Designing a minibinder against a Fusarium ADP-ribosylation factor

The target is an ADP-ribosylation factor, a member of a family of small GTP-binding proteins, from the Fusarium sambucinum species complex.

Target sequence: MPGFFLRDALVAIGLLKADNEPTPLTSLFSNLPSYHRILIAGLHNTVKSTLLQKHLASNVKHVTTFTMFTVCHVDIYRCGNVTFHVMDIGASRPSGFHTMERAFFNQADAVIWVIDANDCDTHVESREELINKVDHKDGMPKDTPLLILANKRDPNDIEAVQKTESFFFDQASSALAARPHAVFGTNIHTGEGLPESFKWLSEMVANRTTHDTRGTESAKVSCQDEVVAILENGTGRKFERENSQ

The starting binder has 73 residues: MREEGEEEEREREYLEKAKMYLEMIRELQQQAIEIHEKEKDPEDKQLVLSEIARFIKYIEKKMKKLEEEFREQ

The two are predicted to dock like this:
């Protein structure tokens, strides 16, 4: 564990990146037997970009930003067999935003919900947005792990972490409590709490049942036929599969 | 039994939702074409196109459910 604090400190200042230095967080996912999608979401200003840029950065590549209806943005990052989707929730304007947001929750193999533990004025809104995505027929499947990162909360302040857990799981919709879930206090500036939280998440992802209740083909490698169909429908041209060497 | 005005409103709501889903699919298809033409890294291209494909399939399923519900009264 000592090496995590030193590396996290260097990444946290943002000026000491080692492009080829692996992070312990990414190594927790590198041995999974199939592709996985991890959604990182939360209200605007919950430091999700800092988490990615400072603590996942050494093996995480930003690939693209999906833009829907000009205002719904989802950043896609790749790390080996893991894809991170990063989305700010609660900026909905068109009626289709909830549908799009729920689709990302529905398709995720795990969800990381980030809150600012010190910004108490936003906690009710954060909880209600999460419930909107979880407690819905088209939302997050019941067996999908939910990790809450209570950022700016000392991970060793067990009472404060337990209060956050009660706020989300004891005082709100039973749909949140019915799935695998955990709350960790984190300090994204120092990296405290992140290794433990990601270890928990990687174990939950590895231990999922053999049946995918979302009706999706999560972690399947044979998507090329679907990609070709989309391109042909969109252009009217024939496309060949890329060679799968 | 629905009144004639109620059936016209139900049909309008169905068409508006169906149009919204088709617009979402069209935007995703356009982004897929752009990625296919412009992305040079084959692994990144395949990743993004696969994510777009999964999303379009999801929306197509919602459209099919919407049509079935409209026809079932």
């Amino acid at each position: 564990m000592p090496g995590f604090f030193l590396r996290d400190a260097l990444v946290a200042i943002g000026l000491l990146k080692a492009d080829n230095e692996p992070t312990p967080l990414t190594s927790l996912f590198s041995n999974l037997p199939s592709y996985h999608r991890i959604l990182i979401a939360g209200l605007h200003n919950t430091v999700k970009s800092t988490l990615l840029q400072k603590h996942l950065a050494s093996n995480v590549k930003h690939v693209t930003t999906f833009t829907m209806f000009t205002v719904c943005h989802v950043d896609i990052y790749r790390c080996g067999n893991v894809t991170f989707h990063v989305m700010d929730i609660g900026a909905s304007r068109p009626s289709g935003f909830h549908t799009m947001e729920r689709a990302f929750f529905n398709q995720a193999d795990a969800v990381i919900w980030v809150i600012d533990a010190n910004d108490c004025d936003t906690h009710v809104e954060s909880r209600e947005e999460l419930i909107n995505k979880v407690d819905h027929k088209d939302g997050m499947p019941k067996d999908t792990p939910l990790l809450i990162l209570a950022n700016k909360r000392d991970p060793n302040d067990i009472e404060a972490v337990q209060k956050t857990e009660s706020f989300f799981f004891d005082q709100a919709s039973s749909a949140l409590a019915a799935r695998p879930h955990a709350v960790f206090g984190t300090n994204i500036h120092t990296g405290e709490g992140l290794p433990e939280s990601f270890k928990w998440l990687s174990e939950m992802v590895a231990n999922r049942t053999t049946h995918d209740t979302r009706g999706t083909e999560s972690a399947k490698v044979s998507c090329q036929d679907e990609v070709v169909a989309i391109l042909e429908n969109g252009t009217g041209r024939k496309f060949e599969r890329e060679n799968s060497q | 039994m629905r009144e004639e005005g109620e059936e016209e409103e139900r049909e309008r709501e169905y068409l508006e939702k169906a149009k919204m889903y088709l617009e979402m699919i069209r935007e995703l298809q356009q982004q897929a074409i752009e990625i296919h033409e412009k992305e040079k890294d084959p692994e990144d291209k395949q990743l993004v196109l696969s994510e777009i494909a999964r999303f379009i399939k999801y929306i197509e399923k919602k459209m099919k459910k919407l049509e079935e519900e409209f026809r079932e009264q």

The site on the target includes strands carrying R37, F66, M68 and H85, a helix running through M100, A103, F104 and Q107, and a helical stretch around E226 and I230. Loops supply Y35, F69 and D138. The binder meets this surface with two helices.

Every structure here is computed, and every gain, loss or tie is a computational estimate rather than a measurement. Each variant makes one substitution in the current lead, which is initially the starting binder, and is compared with it.

1. The substitution is R to Q at position 54, in the second helix, and predicted binding holds. The arginine lies against the target's R37, close to another positive charge, and hydrogen-bonds to its Q107. Glutamine removes that clash of charges and bonds to R37 instead, which may be an even trade. The lead keeps arginine.

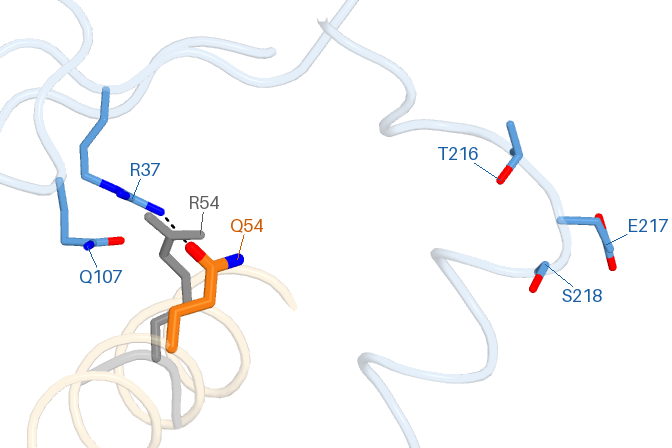
R to Q at position 54 near target R37 and Q107, with the old side chain gray, the new one orange and target residues blue. Throughout, dashed lines are the polar contacts of just the one model drawn; the text follows the consensus of the predictions, so the two can differ.

2. Carrying F to Y at position 55, in the second helix, the binder matches the current lead in predicted binding. Phenylalanine rests against the target's M100, A103 and F104. Tyrosine trades M100 for Q107 and H85, hydrogen-bonding to the latter. The site seems to accept either ring, and phenylalanine stays.

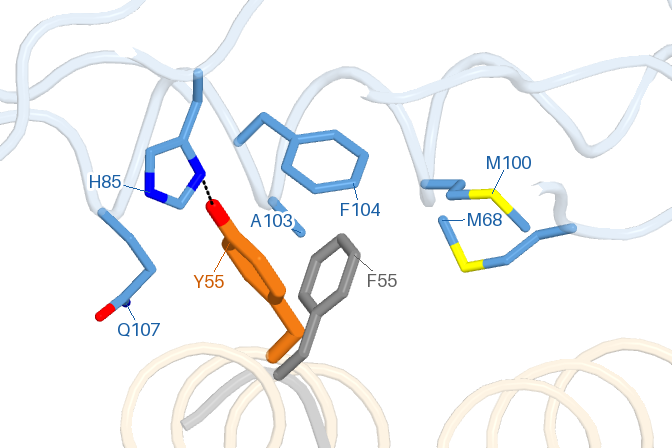
F to Y at position 55, with target H85, M100, A103, F104 and Q107.

3. With Q to K at position 29, in the first helix, the binder is expected to attach with equal firmness. Glutamine only grazes the target's I230 and N233. Lysine settles against I230, but this peripheral contact apparently adds little, and the substitution is not kept.

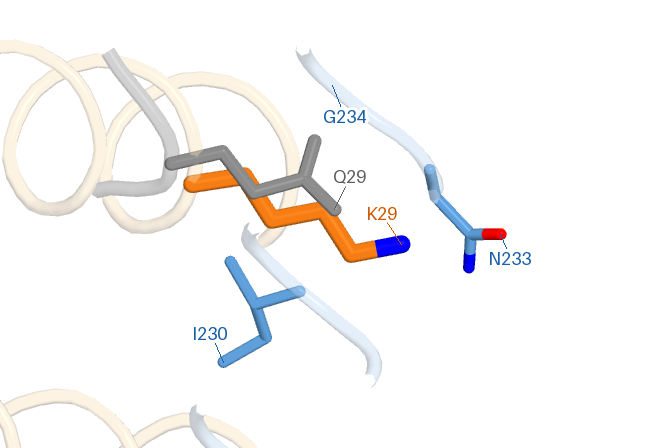
Q to K at position 29, with target I230, N233 and G234.

4. For I to V at position 33, in the first helix, predicted binding probably persists unchanged. Both side chains lie against the target's G234 and T235, so the extra carbon of isoleucine seems dispensable. The lead is unaltered.

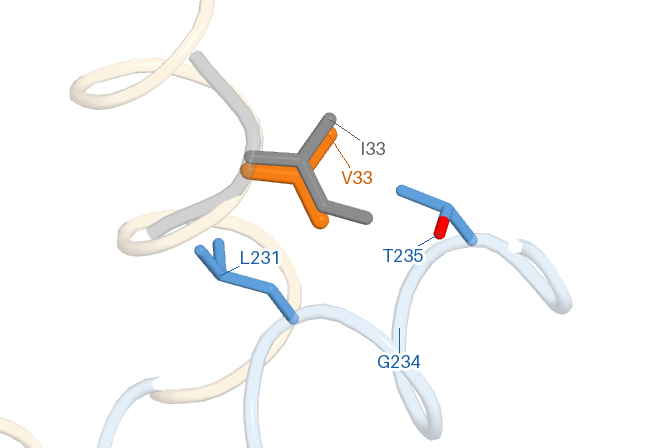
I to V at position 33, with target L231, G234 and T235.

5. With K to E at position 57, in the second helix, the modelled hold is neither firmer nor looser. A salt bridge to the target's E226 gives way to two neighboring negative charges. That looks costly, but water can screen such pairs, which may explain the tie. Lysine remains.

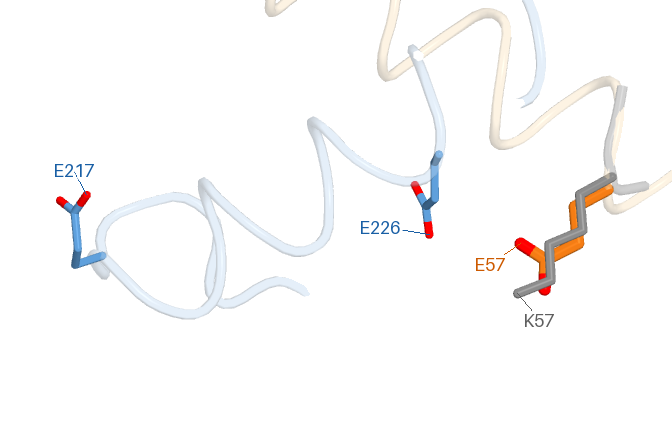
K to E at position 57, with target E217 and E226.

6. The variant with E to A at position 43, early in the second helix, is computed to be an equivalent binder. Glutamate forms a salt bridge with the target's R78, whereas alanine makes no lasting contact. The binder's D44 also pairs with R78 in the lead and may make this bridge redundant. Glutamate is retained.

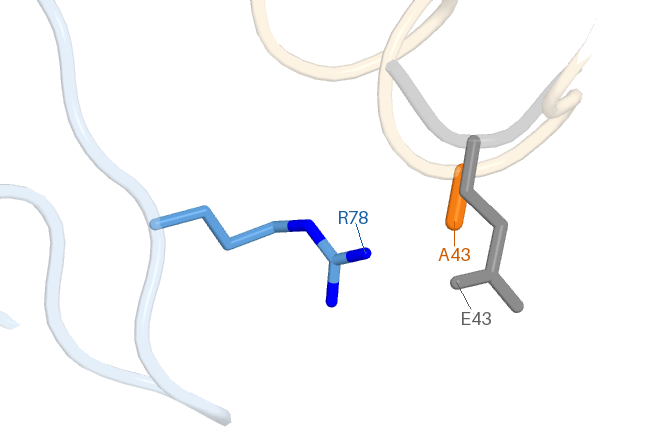
E to A at position 43, with target R78.

7. The substitution is L to F at position 28, in the first helix, and predicted binding improves greatly. Leucine contacts the target's M68, while phenylalanine keeps that contact and reaches its F104 too. Nearby, the binder's M20 and M24 gain contact with target T99, and its E23 with target F69. The larger ring probably fills hydrophobic space that leucine leaves open, helping to seat the helix. This variant becomes the current lead.

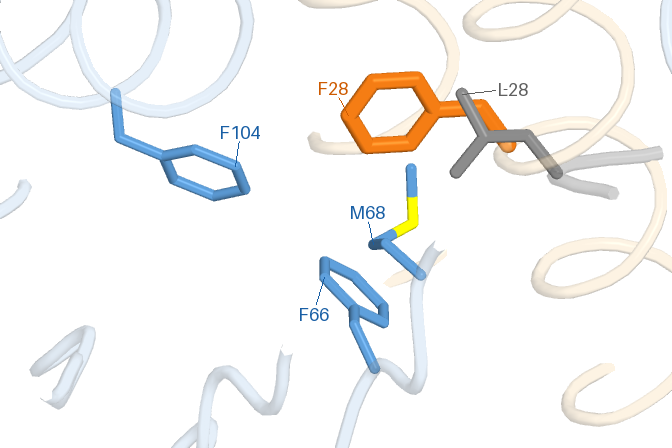
L to F at position 28, with target F66, M68 and F104.

8. Carrying R to Y at position 54, the binder underperforms the current lead in predicted binding. Tyrosine gives up arginine's contact with target R37 and its hydrogen bond to Q107, instead leaning on Q107 and bonding to N106. The binder's F28 also loses target F104, and its M20 and M24 lose T99. Since glutamine was tolerated in the earlier lead, the likelier problem is the rigid ring rather than the missing charge. Arginine stays.

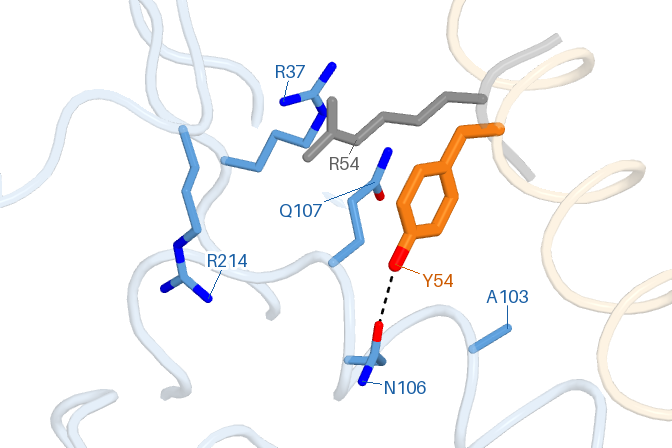
R to Y at position 54, with target R37, N106 and Q107.

9. With K to P at position 62, in the second helix, the binder is expected to attach far less firmly. Lysine forms a salt bridge with the target's D138, which proline hardly reaches, and the binder's E27 loses its hydrogen bond to the backbone of target F69. Proline lacks the amide hydrogen that a helix needs, so distortion may matter as much as the lost bridge. This variant cannot separate the two and is dropped.

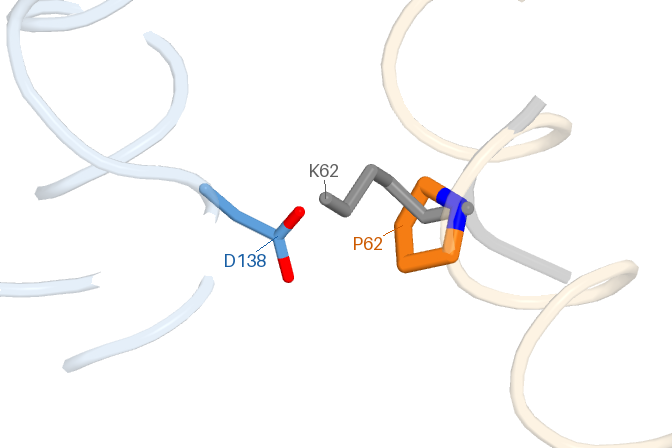
K to P at position 62, with target D138.

10. For Y to S at position 21, in the first helix, predicted binding probably stays the same. Tyrosine rests on the target's T99, while serine has no stable partner. Losing so large a side chain without penalty suggests that this contact contributes little. The lead keeps tyrosine.

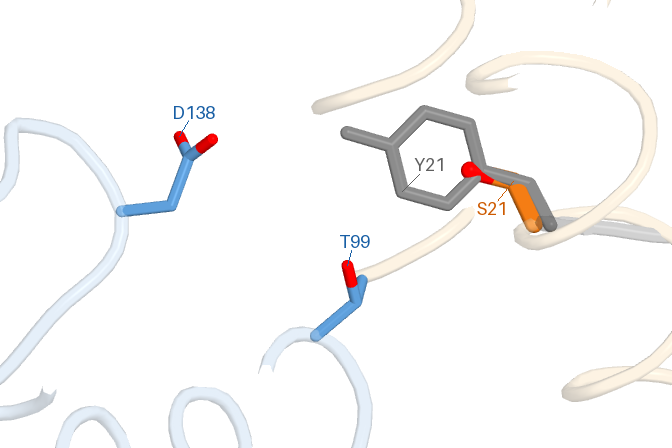
Y to S at position 21, with target T99 and D138.

11. With F to A at position 55, the modelled hold is much looser. In the current lead, the ring sits among the target's H85, A103, F104 and Q107, and alanine merely brushes Q107. The binder's F28 again loses target F104, and its M20 and M24 lose T99. Together with the tolerated tyrosine, this suggests that position 55 needs a large ring to fill its space and support neighboring contacts. Phenylalanine remains.

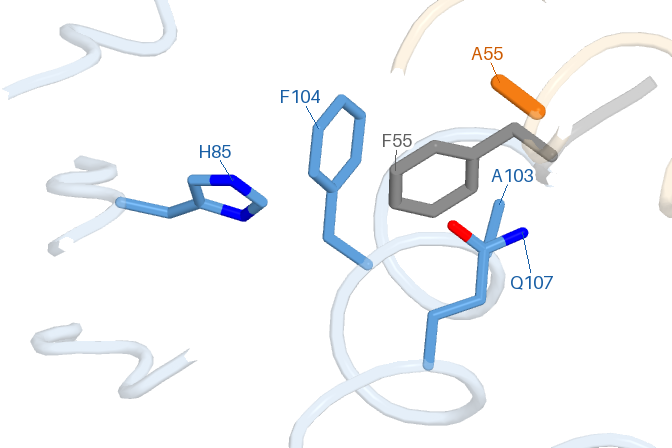
F to A at position 55, with target H85, A103, F104 and Q107.

12. The variant with Y to Q at position 58, in the second helix, is computed to be a severely compromised binder. Tyrosine lies along the target's A103, N106 and Q107 and hydrogen-bonds to the backbone of its D138. Glutamine bonds to N106 and Q107 but loses A103 and D138. The new bonds apparently cannot replace the ring's broad surface and long reach, and tyrosine stays.

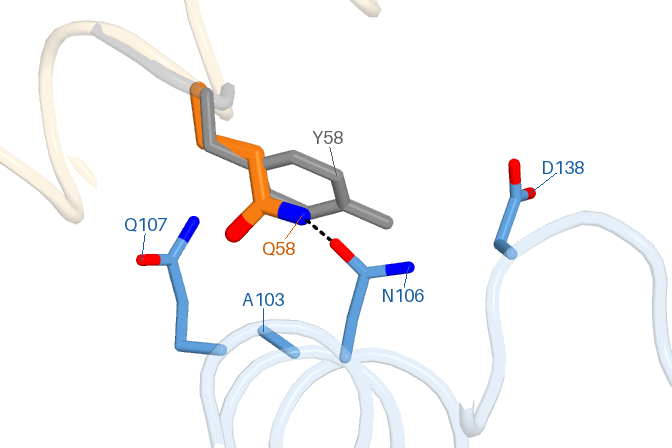
Y to Q at position 58, with target A103, N106, Q107 and D138.

13. The substitution is E to F at position 27, in the first helix, and predicted binding worsens sharply. Glutamate lies against the target's M68 and F69 and accepts a hydrogen bond from the F69 backbone. Phenylalanine cannot make that bond and instead contacts target F66, T67, M68 and M100. The binder's E23 and M24 lose F69, and its F28 loses M68. The new ring seems to displace useful contacts, and it is not kept.

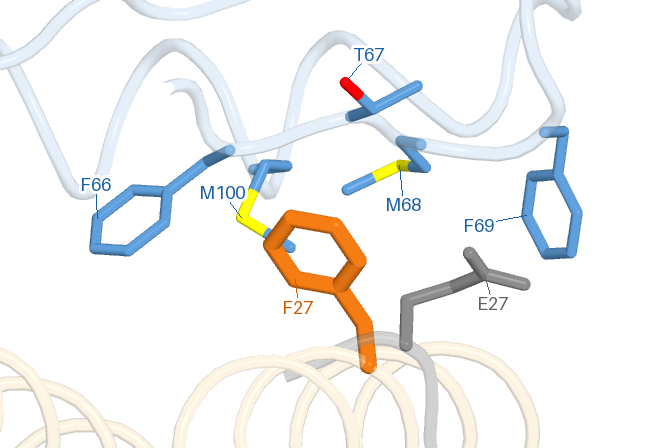
E to F at position 27, with target F66, T67, M68, F69 and M100.

14. Carrying E to N at position 27, the binder falls short of the current lead in predicted binding. Asparagine still touches the target's M68 but loses F69, including the backbone bond, and the binder's M24 loses target T99. Both replacements at this position forfeit that bond, which suggests that it matters. Asparagine is polar but probably too short to make it, so glutamate stays.

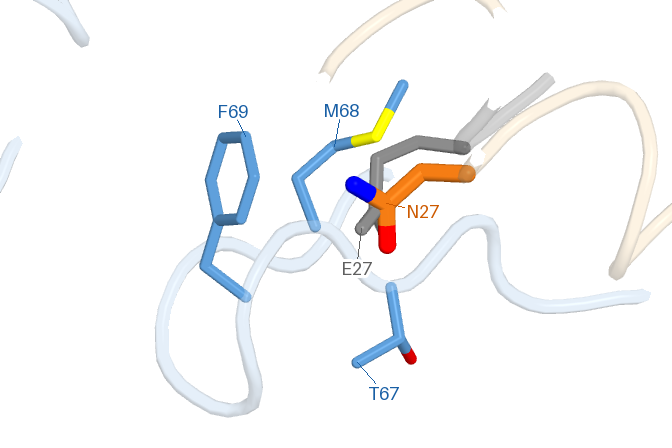
E to N at position 27, with target T67, M68 and F69.

15. With E to D at position 51, in the second helix, the binder is expected to attach more firmly. Aspartate keeps glutamate's salt bridge with the target's R37 and adds close contacts and hydrogen bonds with its Y35 and H85. Other contacts shift as well: target K61 pairs with the binder's E39 instead of D41, and binder K45 gains a bridge to target E242. The shorter side chain probably places the same charge where more partners can reach it. This variant, which also carries F28, becomes the current lead.

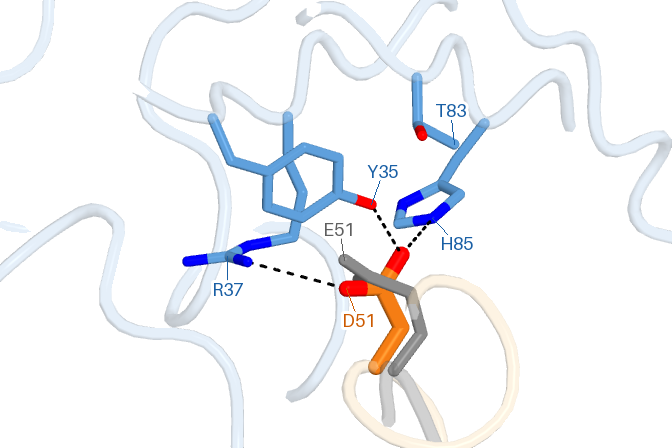
E to D at position 51, with target Y35, R37 and H85.

16. For M to L at position 20, in the first helix, predicted binding is probably unaffected. Either hydrophobic side chain rests against the target's G96, so the difference in shape seems unimportant. Methionine is retained.

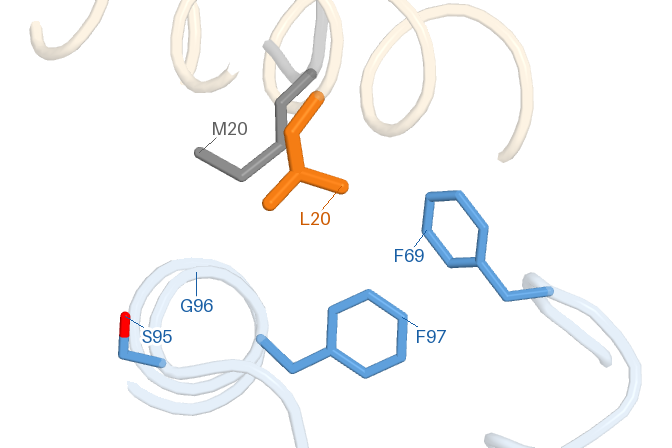
M to L at position 20, with target F69, S95, G96 and F97.

17. With K to E at position 65, late in the second helix, the modelled hold neither tightens nor loosens. Lysine pairs with the target's D138. Glutamate sits near that negative charge but pairs with the target's K137 instead. The loop offers a partner for either charge, which may account for the tie. The lead keeps lysine.

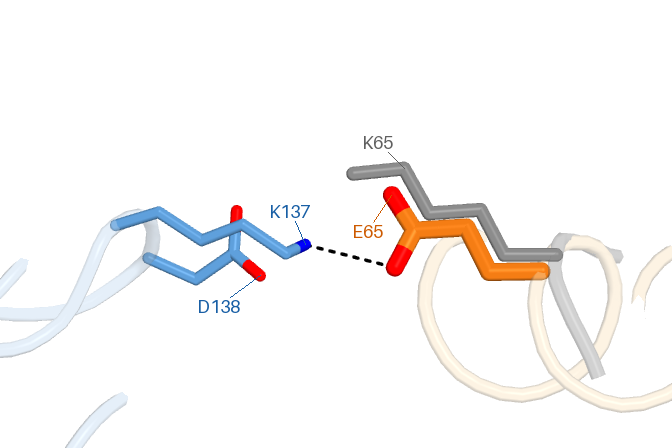
K to E at position 65, with target K137 and D138.

18. The variant with Q to K at position 46, in the second helix, is computed to bind as well as the current lead. Glutamine skims the target's S222 and lysine skims its V221. Neither engages the surface much, and the substitution is not carried forward.

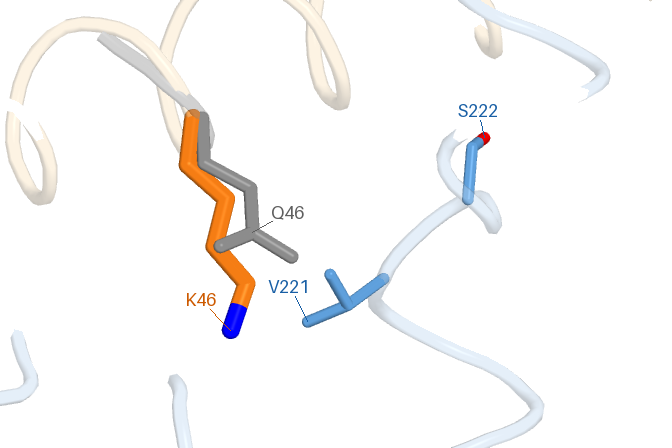
Q to K at position 46, with target V221 and S222.

The best design overall carries L to F at position 28 and E to D at position 51. It is predicted to bind far better than the starting binder, and its interface is modelled with confidence.

Final sequence: MREEGEEEEREREYLEKAKMYLEMIREFQQQAIEIHEKEKDPEDKQLVLSDIARFIKYIEKKMKKLEEEFREQ

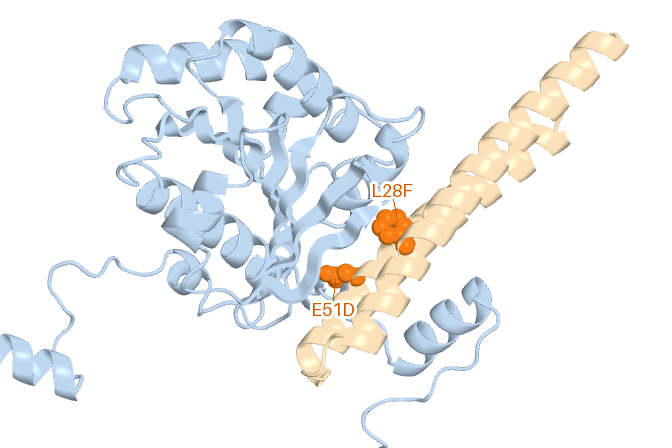
The final complex, with the target pale blue, the binder pale orange and the side chains that differ from the start as orange spheres.

The predictions favor a binder built around aromatic side chains. Phenylalanine at binder position 28 reaches the target's M68, M100 and F104. A large ring at position 55, phenylalanine or tyrosine, covers the target's H85, A103 and F104. Tyrosine at position 58 links the target helix at A103 and N106 to the backbone of D138.

Around these rings, the predictions favor polar groups of the appropriate length: glutamate at binder position 27 to reach the backbone of target F69, and the shorter aspartate at position 51 to meet target Y35, R37 and H85. Position 54 appears to suit a flexible polar residue such as arginine or glutamine. Binder positions 20, 21, 29, 33, 43, 46, 57 and 65 each tolerate the one substitution tried, even where it removes a salt bridge.

The models argue against replacing the rings at binder positions 55 and 58 with smaller side chains, introducing rings at 27 or 54, shortening the side chain at 27, and putting proline into the helix at 62.